Nanobody recognition of an SgrR family regulator

A tryptophan near the end of the target chain lay at one edge of the binding site, beside a helix that displayed both charged and aliphatic side chains. The target was an SgrR family transcriptional regulator from Bacillaceae, possibly a single domain of it, and the binder was a nanobody. All structures and binding outcomes here were computed, and none was measured.

Target: MMRYGTYYLQLCDLFSTEDLIEVPLTRLAEEWKITTRYAKKIIQELHKQQIIEWTPGRGRGNLSKLRLLYDKHEVVIGLAKEHVRKRKIQEAFSVIQTHAPEVKENFVDWLSDPSL

Starting nanobody: QVQLVESGGRLVQTGGSLRLSCAASGDTRFIHRMGWFRQAPGKEREFVAAINLDVGRTYYADSVAGRFTISRDNAKNTVALQMNSLKPEDTAIYYCAATDDFFGRWSFDYWGQGTQVTVSS

Folding the sequences together gives this model.
């Protein structure tokens, strides 16, 4: 799930002002530097896991319609905590700095809590 | 290993209210979500409510939306389910659940033993 968390956060960053995303899968593949077939697999899995809503593109334009179901902050913090579980503290802070530096204090408070 | 202990289940009249509590113990540092499921006699276990402990976002089954509220309790690693406007069809064993998977809205790995809620007519 960590890999899918990264792709999800990239969707959040690319489409930060949109409630409903309309995008061809070829554009996602370009942004992710992968094949369109593999980009479709990622979108299919995110949809299957109910992480996104997805309506595949039909007819002209081949535009997929996406709705992101997780708040960006919950994914950033969750992914950062998973890096801590794997003892990759620098990667945890990198995720936060890249995607949502505003949650850094919340994360540091959690990391520093001696009662955990 | 995470242990979950529910409390608060009892008999209550239709239209009444009840508050369930669930306390997590053990290796709780990486718990991302806690939630409630229920199982009525002869029926499959169904989702009721969940909370993401990282950010406080809540999720509800349609059948309880507007009547039930899940919240983080004052006690650490404890969640509560406030159940208002109770109906006979809310009668079930209520199970607390938790997961250390930050994705997967309904994937829960740890379960309590359950607490009985009975709503009389």
């Amino acid at each position: 799930m960590m890999r899918y968390g990264t792709y999800y956060l990239q969707l959040c960053d690319l489409f930060s002002t949109e409630d409903l995303i309309e995008v061809p899968l070829t554009r996602l593949a370009e942004e992710w530097k992968i094949t369109t077939r593999y980009a479709k697999k990622i979108i299919q899995e995110l949809h299957k896991q109910q992480i996104i809503e997805w309506t595949p593109g039909r007819g002209r334009g081949n535009l997929s319609k996406l709705r992101l179901l997780y708040d960006k902050h919950e994914v950033v913090i969750g992914l950062a905590k998973e890096h801590v579980r794997k003892r990759k503290i620098q990667e945890a802070f990198s995720v936060i700095q890249t995607h949502a530096p505003e949650v850094k204090e919340n994360f540091v408070d959690w990391l520093s809590d001696p009662s955990l | 290993q995470v242990q979950l202990v529910e409390s608060g289940g009892r008999l209550v009249q239709t239209g009444g209210s009840l508050r369930l509590s669930c306390a997590a113990s053990g290796d709780t540092r990486f718990i991302h979500r806690m939630g409630w499921f229920r199982q009525a006699p002869g029926k499959e276990r169904e989702f009721v409510a969940a909370i993401n402990l990282d950010v406080g976002r809540t999720y509800y089954a349609d059948s309880v939306a507007g009547r039930f509220t899940i919240s983080r309790d004052n006690a650490k690693n404890t969640v509560a389910l406030q159940m208002n406007s109770l109906k006979p069809e809310d009668t079930a064993i209520y199970y607390c659940a938790a997961t250390d998977d930050f994705f997967g809205r309904w994937s829960f790995d740890y379960w309590g033993q359950g607490t009985q809620v009975t709503v009389s007519s």

Residues were numbered sequentially along each chain, with no antibody numbering scheme. The nanobody's CDR1 loop lay against target W110 and the helix bearing K81 and R85, CDR2 met target E74 and I77, and CDR3 reached toward target Y70. Each mutant was built on the running best, initially the starting nanobody.

The first mutant was D101P/F102Y, in CDR3. D101 had grazed target M1, while F102 had rested on target G78, L79 and E82. Placed in the running best, the pair shifted predicted binding very unfavorably. No reliable pose emerged, leaving the cause open, although proline may have constrained the loop or the added hydroxyl may have fitted poorly.

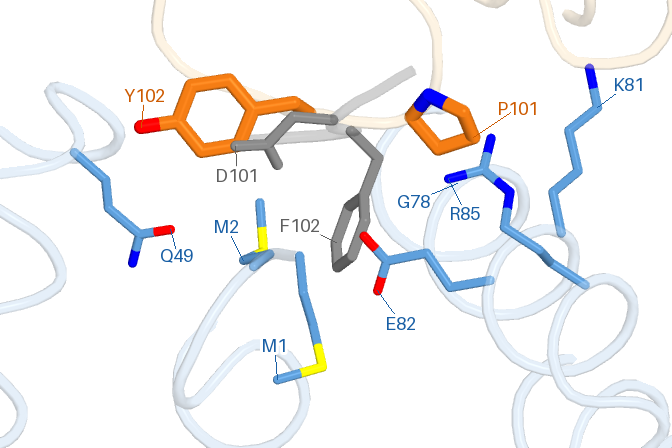
F102Y and D101P near target M1, G78, E82 and R85, with old side chains gray, new ones orange and target residues blue. Each close-up shows one of several predicted models, with close polar atoms joined by dashes; some don't hold up in repeat predictions, and the text doesn't count them.

In F30M/D54A, the CDR1 phenylalanine had lain among target K81, V84, R85 and W110, and the CDR2 aspartate had touched target I77 and formed a salt bridge with K81. The change greatly decreased predicted affinity. M30 missed V84, and A54 kept only I77. Losing both a broad ring and a polar partner for the lysine probably outweighed new contacts elsewhere, including a salt bridge from binder R33 to target E74.

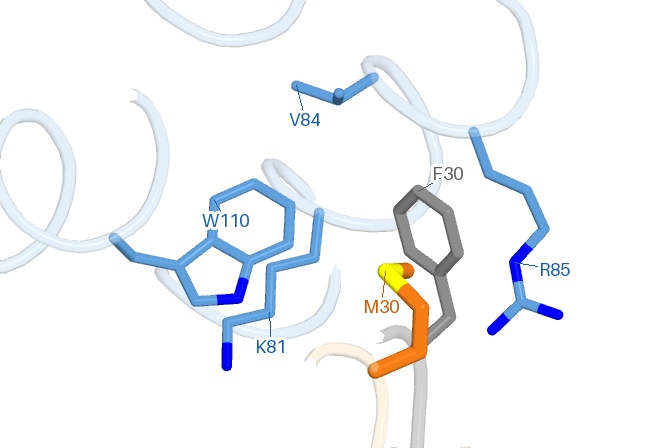
F30M beside target K81, V84, R85 and W110.

F30Y/T99S added a hydroxyl to that same ring and shortened a CDR3 residue that had no lasting target contact. Predicted affinity stood above that of the running best, and both edits were carried forward. Y30 kept the phenylalanine's partners, S99 remained out of contact, and binder D100 lost a backbone hydrogen bond to target R85. The contacts did not explain the gain.

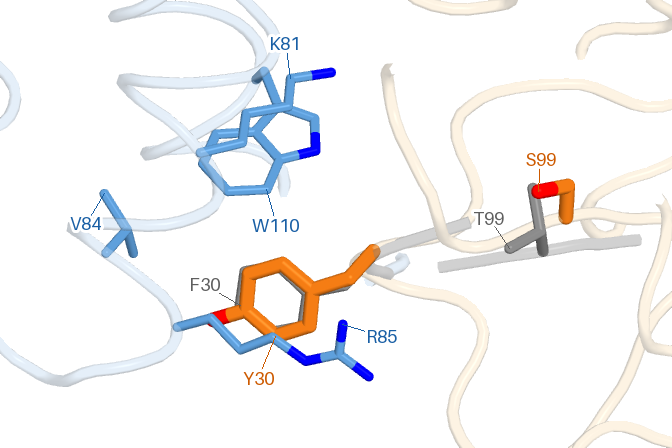
F30Y and T99S, with target K81, V84, R85 and W110.

R29F/Y30F/D100E/F102V altered CDR1 and CDR3 together. R29 had lain on target W110 and L116, hydrogen bonding to W110 and the L111 backbone. Y30 had adjoined W110, D100 had paired with target R85, and F102 had covered target G78. This mutant was predicted to lose much affinity. F30 and E100 preserved their contacts and V102 settled on target V75 and G78, but F29 made neither hydrogen bond, and binder N52 lost its bond to target E74. These polar losses were a plausible cause.

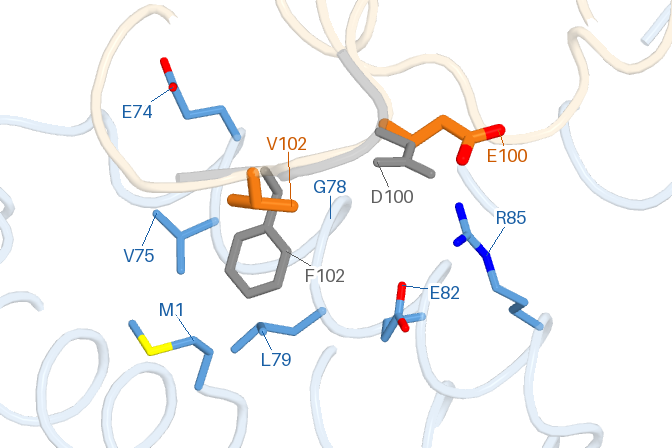
F102V and D100E near target V75, G78, L79 and R85.

Y30F/R105I removed the hydroxyl near target W110 and replaced a CDR3 arginine that had lain on target Y70 and hydrogen bonded to it and to the L69 backbone. With these edits, the modelled target was engaged worse than by the running best. F30 retained its partners and added a backbone bond to target R85, whereas I105 kept only its backbone bond to Y70. The arginine's reach and hydrogen bond donors were probably missed.

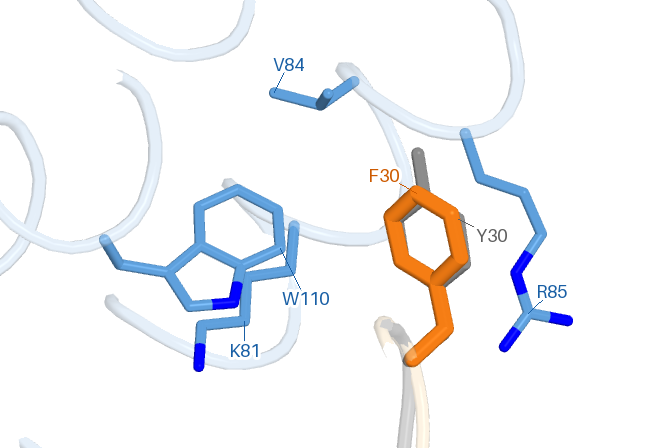
Y30F among target K81, V84, R85 and W110.

R29E/V55R reversed the charge beside target W110 and L111 and put arginine where a CDR2 valine had touched target H73 and E74. The edits shifted predicted binding sharply for the worse, and the complex could not be modelled with confidence. Glutamate cannot donate a hydrogen bond to a backbone carbonyl as arginine can, and R55 may have been too bulky, but neither idea was tested alone.

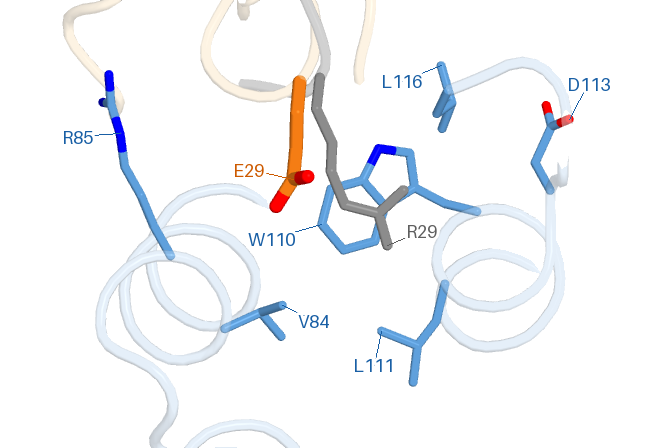
R29E laid onto the earlier design's pose, near target W110, L111, D113 and L116.

Y30W/F102D/G104S changed the ring beside target V84, the ring over target G78 and L79, and a CDR3 glycine whose backbone had bonded to target Y70. Computed affinity decreased greatly. W30 held the same partners, but D102 touched only G78, S104 lost the bond, and binder F103 slipped from target G5 and Y8. A carboxylate probably suited this largely nonpolar patch poorly, especially near target E82, and serine may have distorted the loop.

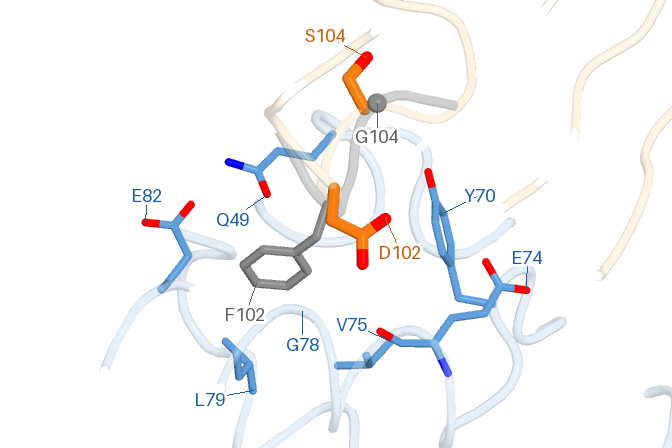
F102D and G104S near target Y70, G78, L79 and E82.

Y30F/H32N/D54N/F102V spanned all the CDRs. Y30 had lain between target K81 and W110, H32 on target G78 and K81, D54 against target I77 and K81, and F102 on target G78, L79 and E82. Predicted affinity rose above that of the running best, and this mutant took its place. F30 kept its partners and N32 only brushed the helix. N54 traded the salt bridge for hydrogen bonds to K81 and the target E74 backbone, while V102 fitted against target V75, G78 and L79. A neutral amide and a compact hydrophobe may have matched the helix better, though no edit could be credited alone.

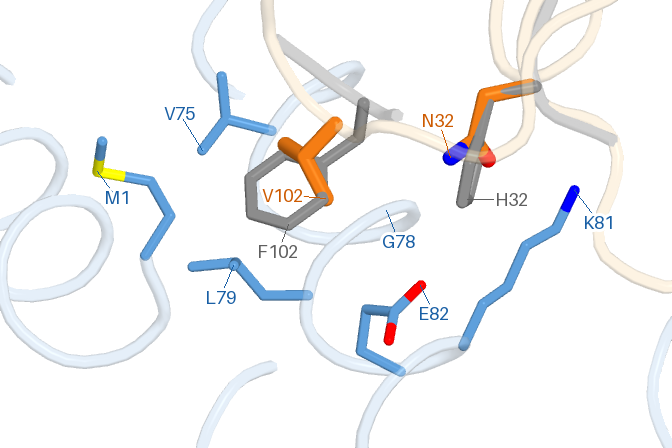
F102V and H32N near target V75, G78, L79 and K81.

R29S/F30D/N54W replaced the arginine bonded to target W110 and L111, the ring on target V84, and the amide bonded to target K81. The mutant was expected to lose a great deal of affinity, and it yielded no dependable pose. Stripping the large side chains from CDR1 while crowding CDR2 could have disrupted both contact areas.

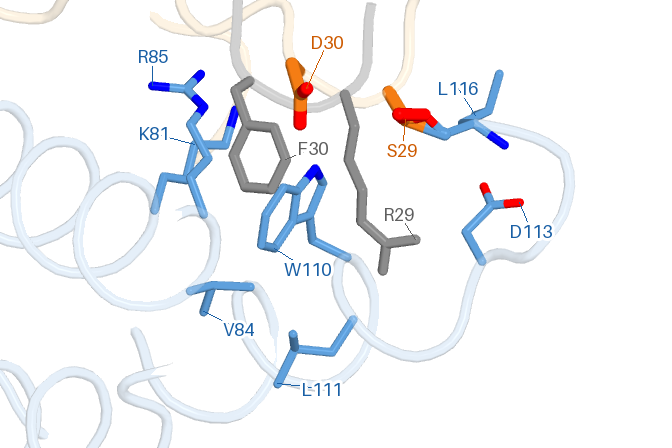
R29S and F30D near target V84, R85, W110 and L111.

In R29V/D100Y/V102I, the original residues had met target W110 and L111, paired with target R85, and covered target V75, G78 and L79, respectively. The target was predicted to be engaged less well than by the running best. I102 added target M1, and V29 retained a backbone bond to W110, but the bond to L111 vanished and Y100 scarcely reached R85. Nonpolar contact apparently failed to replace the lost polar interactions.

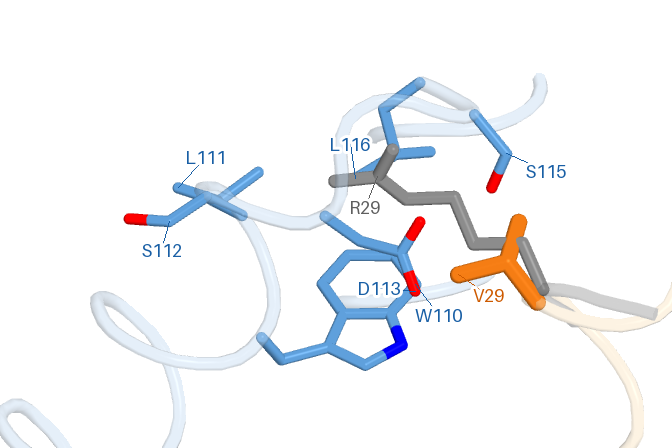
R29V beside target W110, L111, D113 and L116.

R29G/N54D/V102F removed the side chain lying along target W110 and L116 and restored the starting residues at the positions facing target K81 and L79. Predicted binding shifted unfavorably. D54 regained its salt bridge and F102 extended to target E82, while G29 kept only a backbone bond to W110. The missing arginine was a likely contributor, though the reversions may have shared the cost.

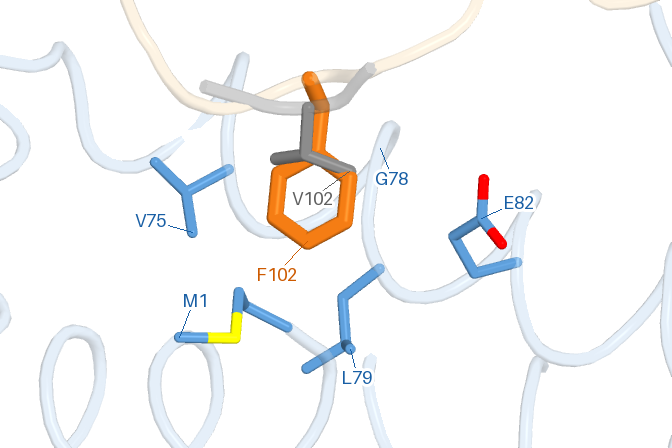
V102F over target V75, G78, L79 and E82.

S99T/D101N/V102F/W106Y was confined to CDR3, and of the residues replaced only V102, on target V75, G78 and L79, had held steady contact. The change decreased modelled affinity. N101 and F102 both reached target M1, T99 and Y106 made no lasting contact, and binder R29 lost its bond to the target W110 backbone. The larger ring may have shifted the pose, but the contacts offered no firm explanation.

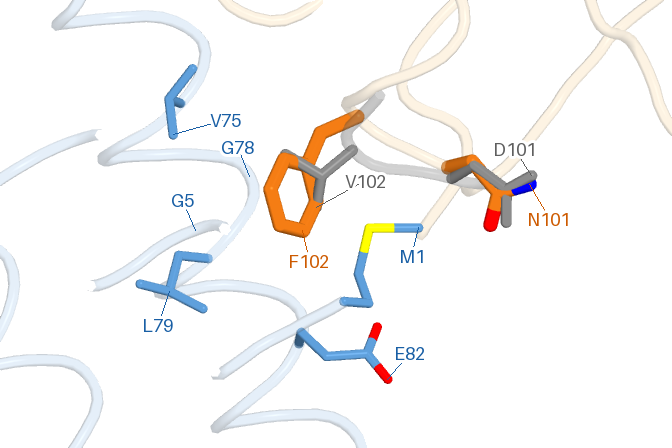
V102F and D101N near target M1, V75, G78 and L79.

D101R/W106Y/S107E replaced CDR3 residues that had all lacked persistent target contact. Predicted affinity stood above that of the running best, so these edits were kept. The new side chains also stayed clear of the target, but binder R33 formed a salt bridge with target E74. Any benefit was presumably indirect, perhaps through loop shape or charge distribution.

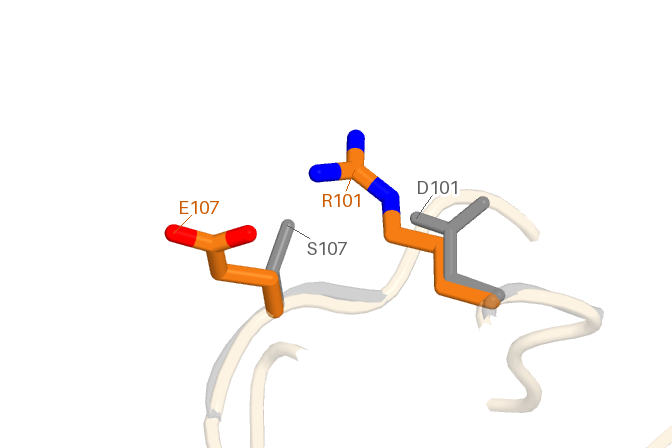
D101R and S107E, with no target residue close enough to be drawn.

F30L/G104T exchanged the ring among target K81, V84, R85 and W110 and the glycine bonded to target Y70. This mutant was predicted to lose affinity heavily. Like methionine, L30 failed to reach V84, and like serine, T104 lost the bond to Y70. The recurrence suggested a need for an aromatic ring at the former position and glycine's conformational freedom at the latter.

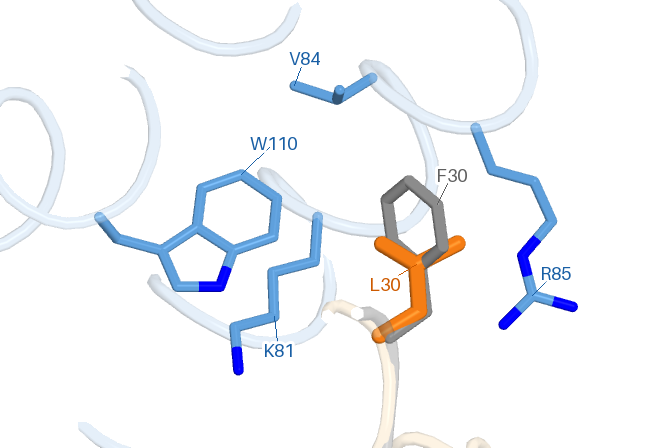
F30L beside target K81, V84, R85 and W110.

R29Y/V55A replaced the arginine bonded to the target L111 backbone and trimmed the valine on target H73 and E74. The modelled target was then engaged worse than by the running best. Y29 lay on target W110 and P114 without bonding to L111, A55 lost H73, and binder R33 and N52 both released E74. The loosened hold around that glutamate probably added to the cost of replacing arginine.

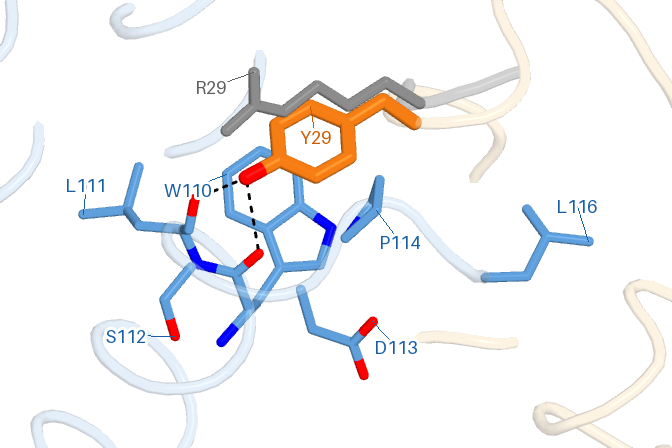
R29Y near target W110, L111, P114 and L116.

R29F/D100E/F103P altered the partners of target W110 and R85, along with a CDR3 ring that had nestled among target G5, Y8, I51, Y70 and V75. Predicted binding shifted very unfavorably. E100 kept the salt bridge, but P103 touched only Y70. F29 moved toward target K81, V84 and F107, and binder F30 lost W110. Vacating the hydrophobic pocket and rearranging CDR1 were both likely costs.

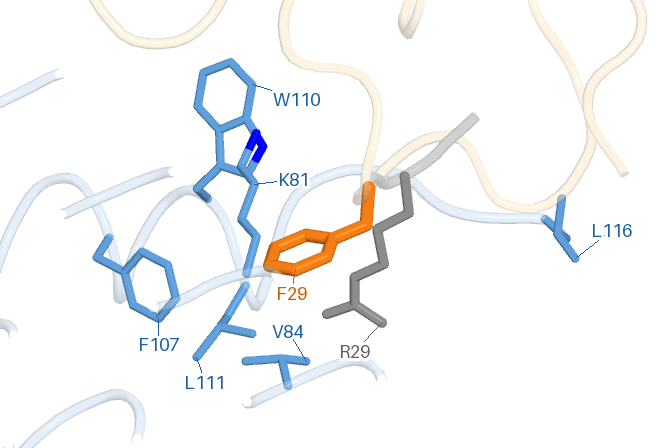
R29F among target K81, V84, F107 and W110.

Y59R/V102I changed a CDR2 tyrosine that had only skimmed target E74 and the valine on target V75, G78, L79 and E82. Predicted affinity decreased greatly. R59 found no stable partner, I102 moved toward E74 and away from L79 and E82, and binder R33 lost its salt bridge. Isoleucine may have fitted less well, or R59 may have disturbed nearby R33, but neither was isolated.

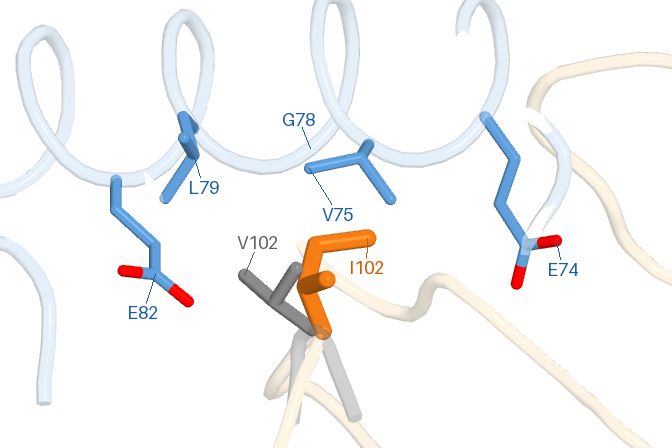
V102I near target E74, V75, G78, L79 and E82.

The best design overall carried H32N/D54N/T99S/D101R/F102V/W106Y/S107E. It had a confidently modelled interface and was predicted to bind far better than the starting nanobody.

Final nanobody: QVQLVESGGRLVQTGGSLRLSCAASGDTRFINRMGWFRQAPGKEREFVAAINLNVGRTYYADSVAGRFTISRDNAKNTVALQMNSLKPEDTAIYYCAASDRVFGRYEFDYWGQGTQVTVSS

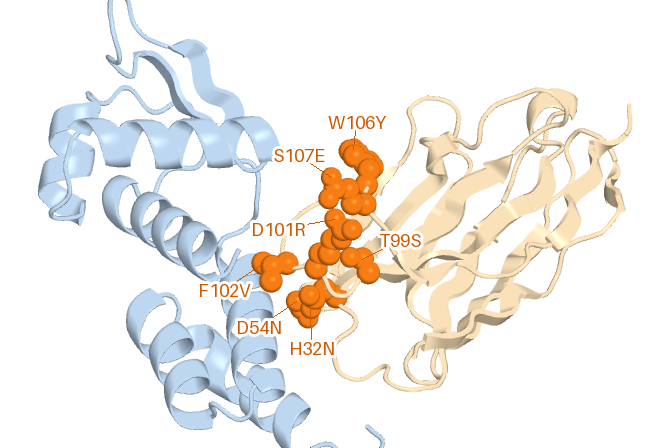
The final complex, with the target pale blue, the binder pale orange and side chains that differ from the start as orange spheres.

Although edits were always tested in groups, the predictions favored a recognizable pattern. In CDR1, they favored arginine at 29, lying on target W110 and bonding to the L111 backbone, and phenylalanine or tyrosine at 30 to reach target V84. Around target E74 they favored binder R33, N52 and V55, with asparagine at 54 as a polar partner for target K81. In CDR3, they favored an acid at 100 for target R85, a compact valine at 102 over target G78, phenylalanine at 103 in the hydrophobic pocket, and G104 and R105 bonding to target Y70 and L69. They disfavored mutants that replaced R29, put a nonaromatic residue at 30 or an acid at 102, removed the ring at 103, or added a side chain at 104.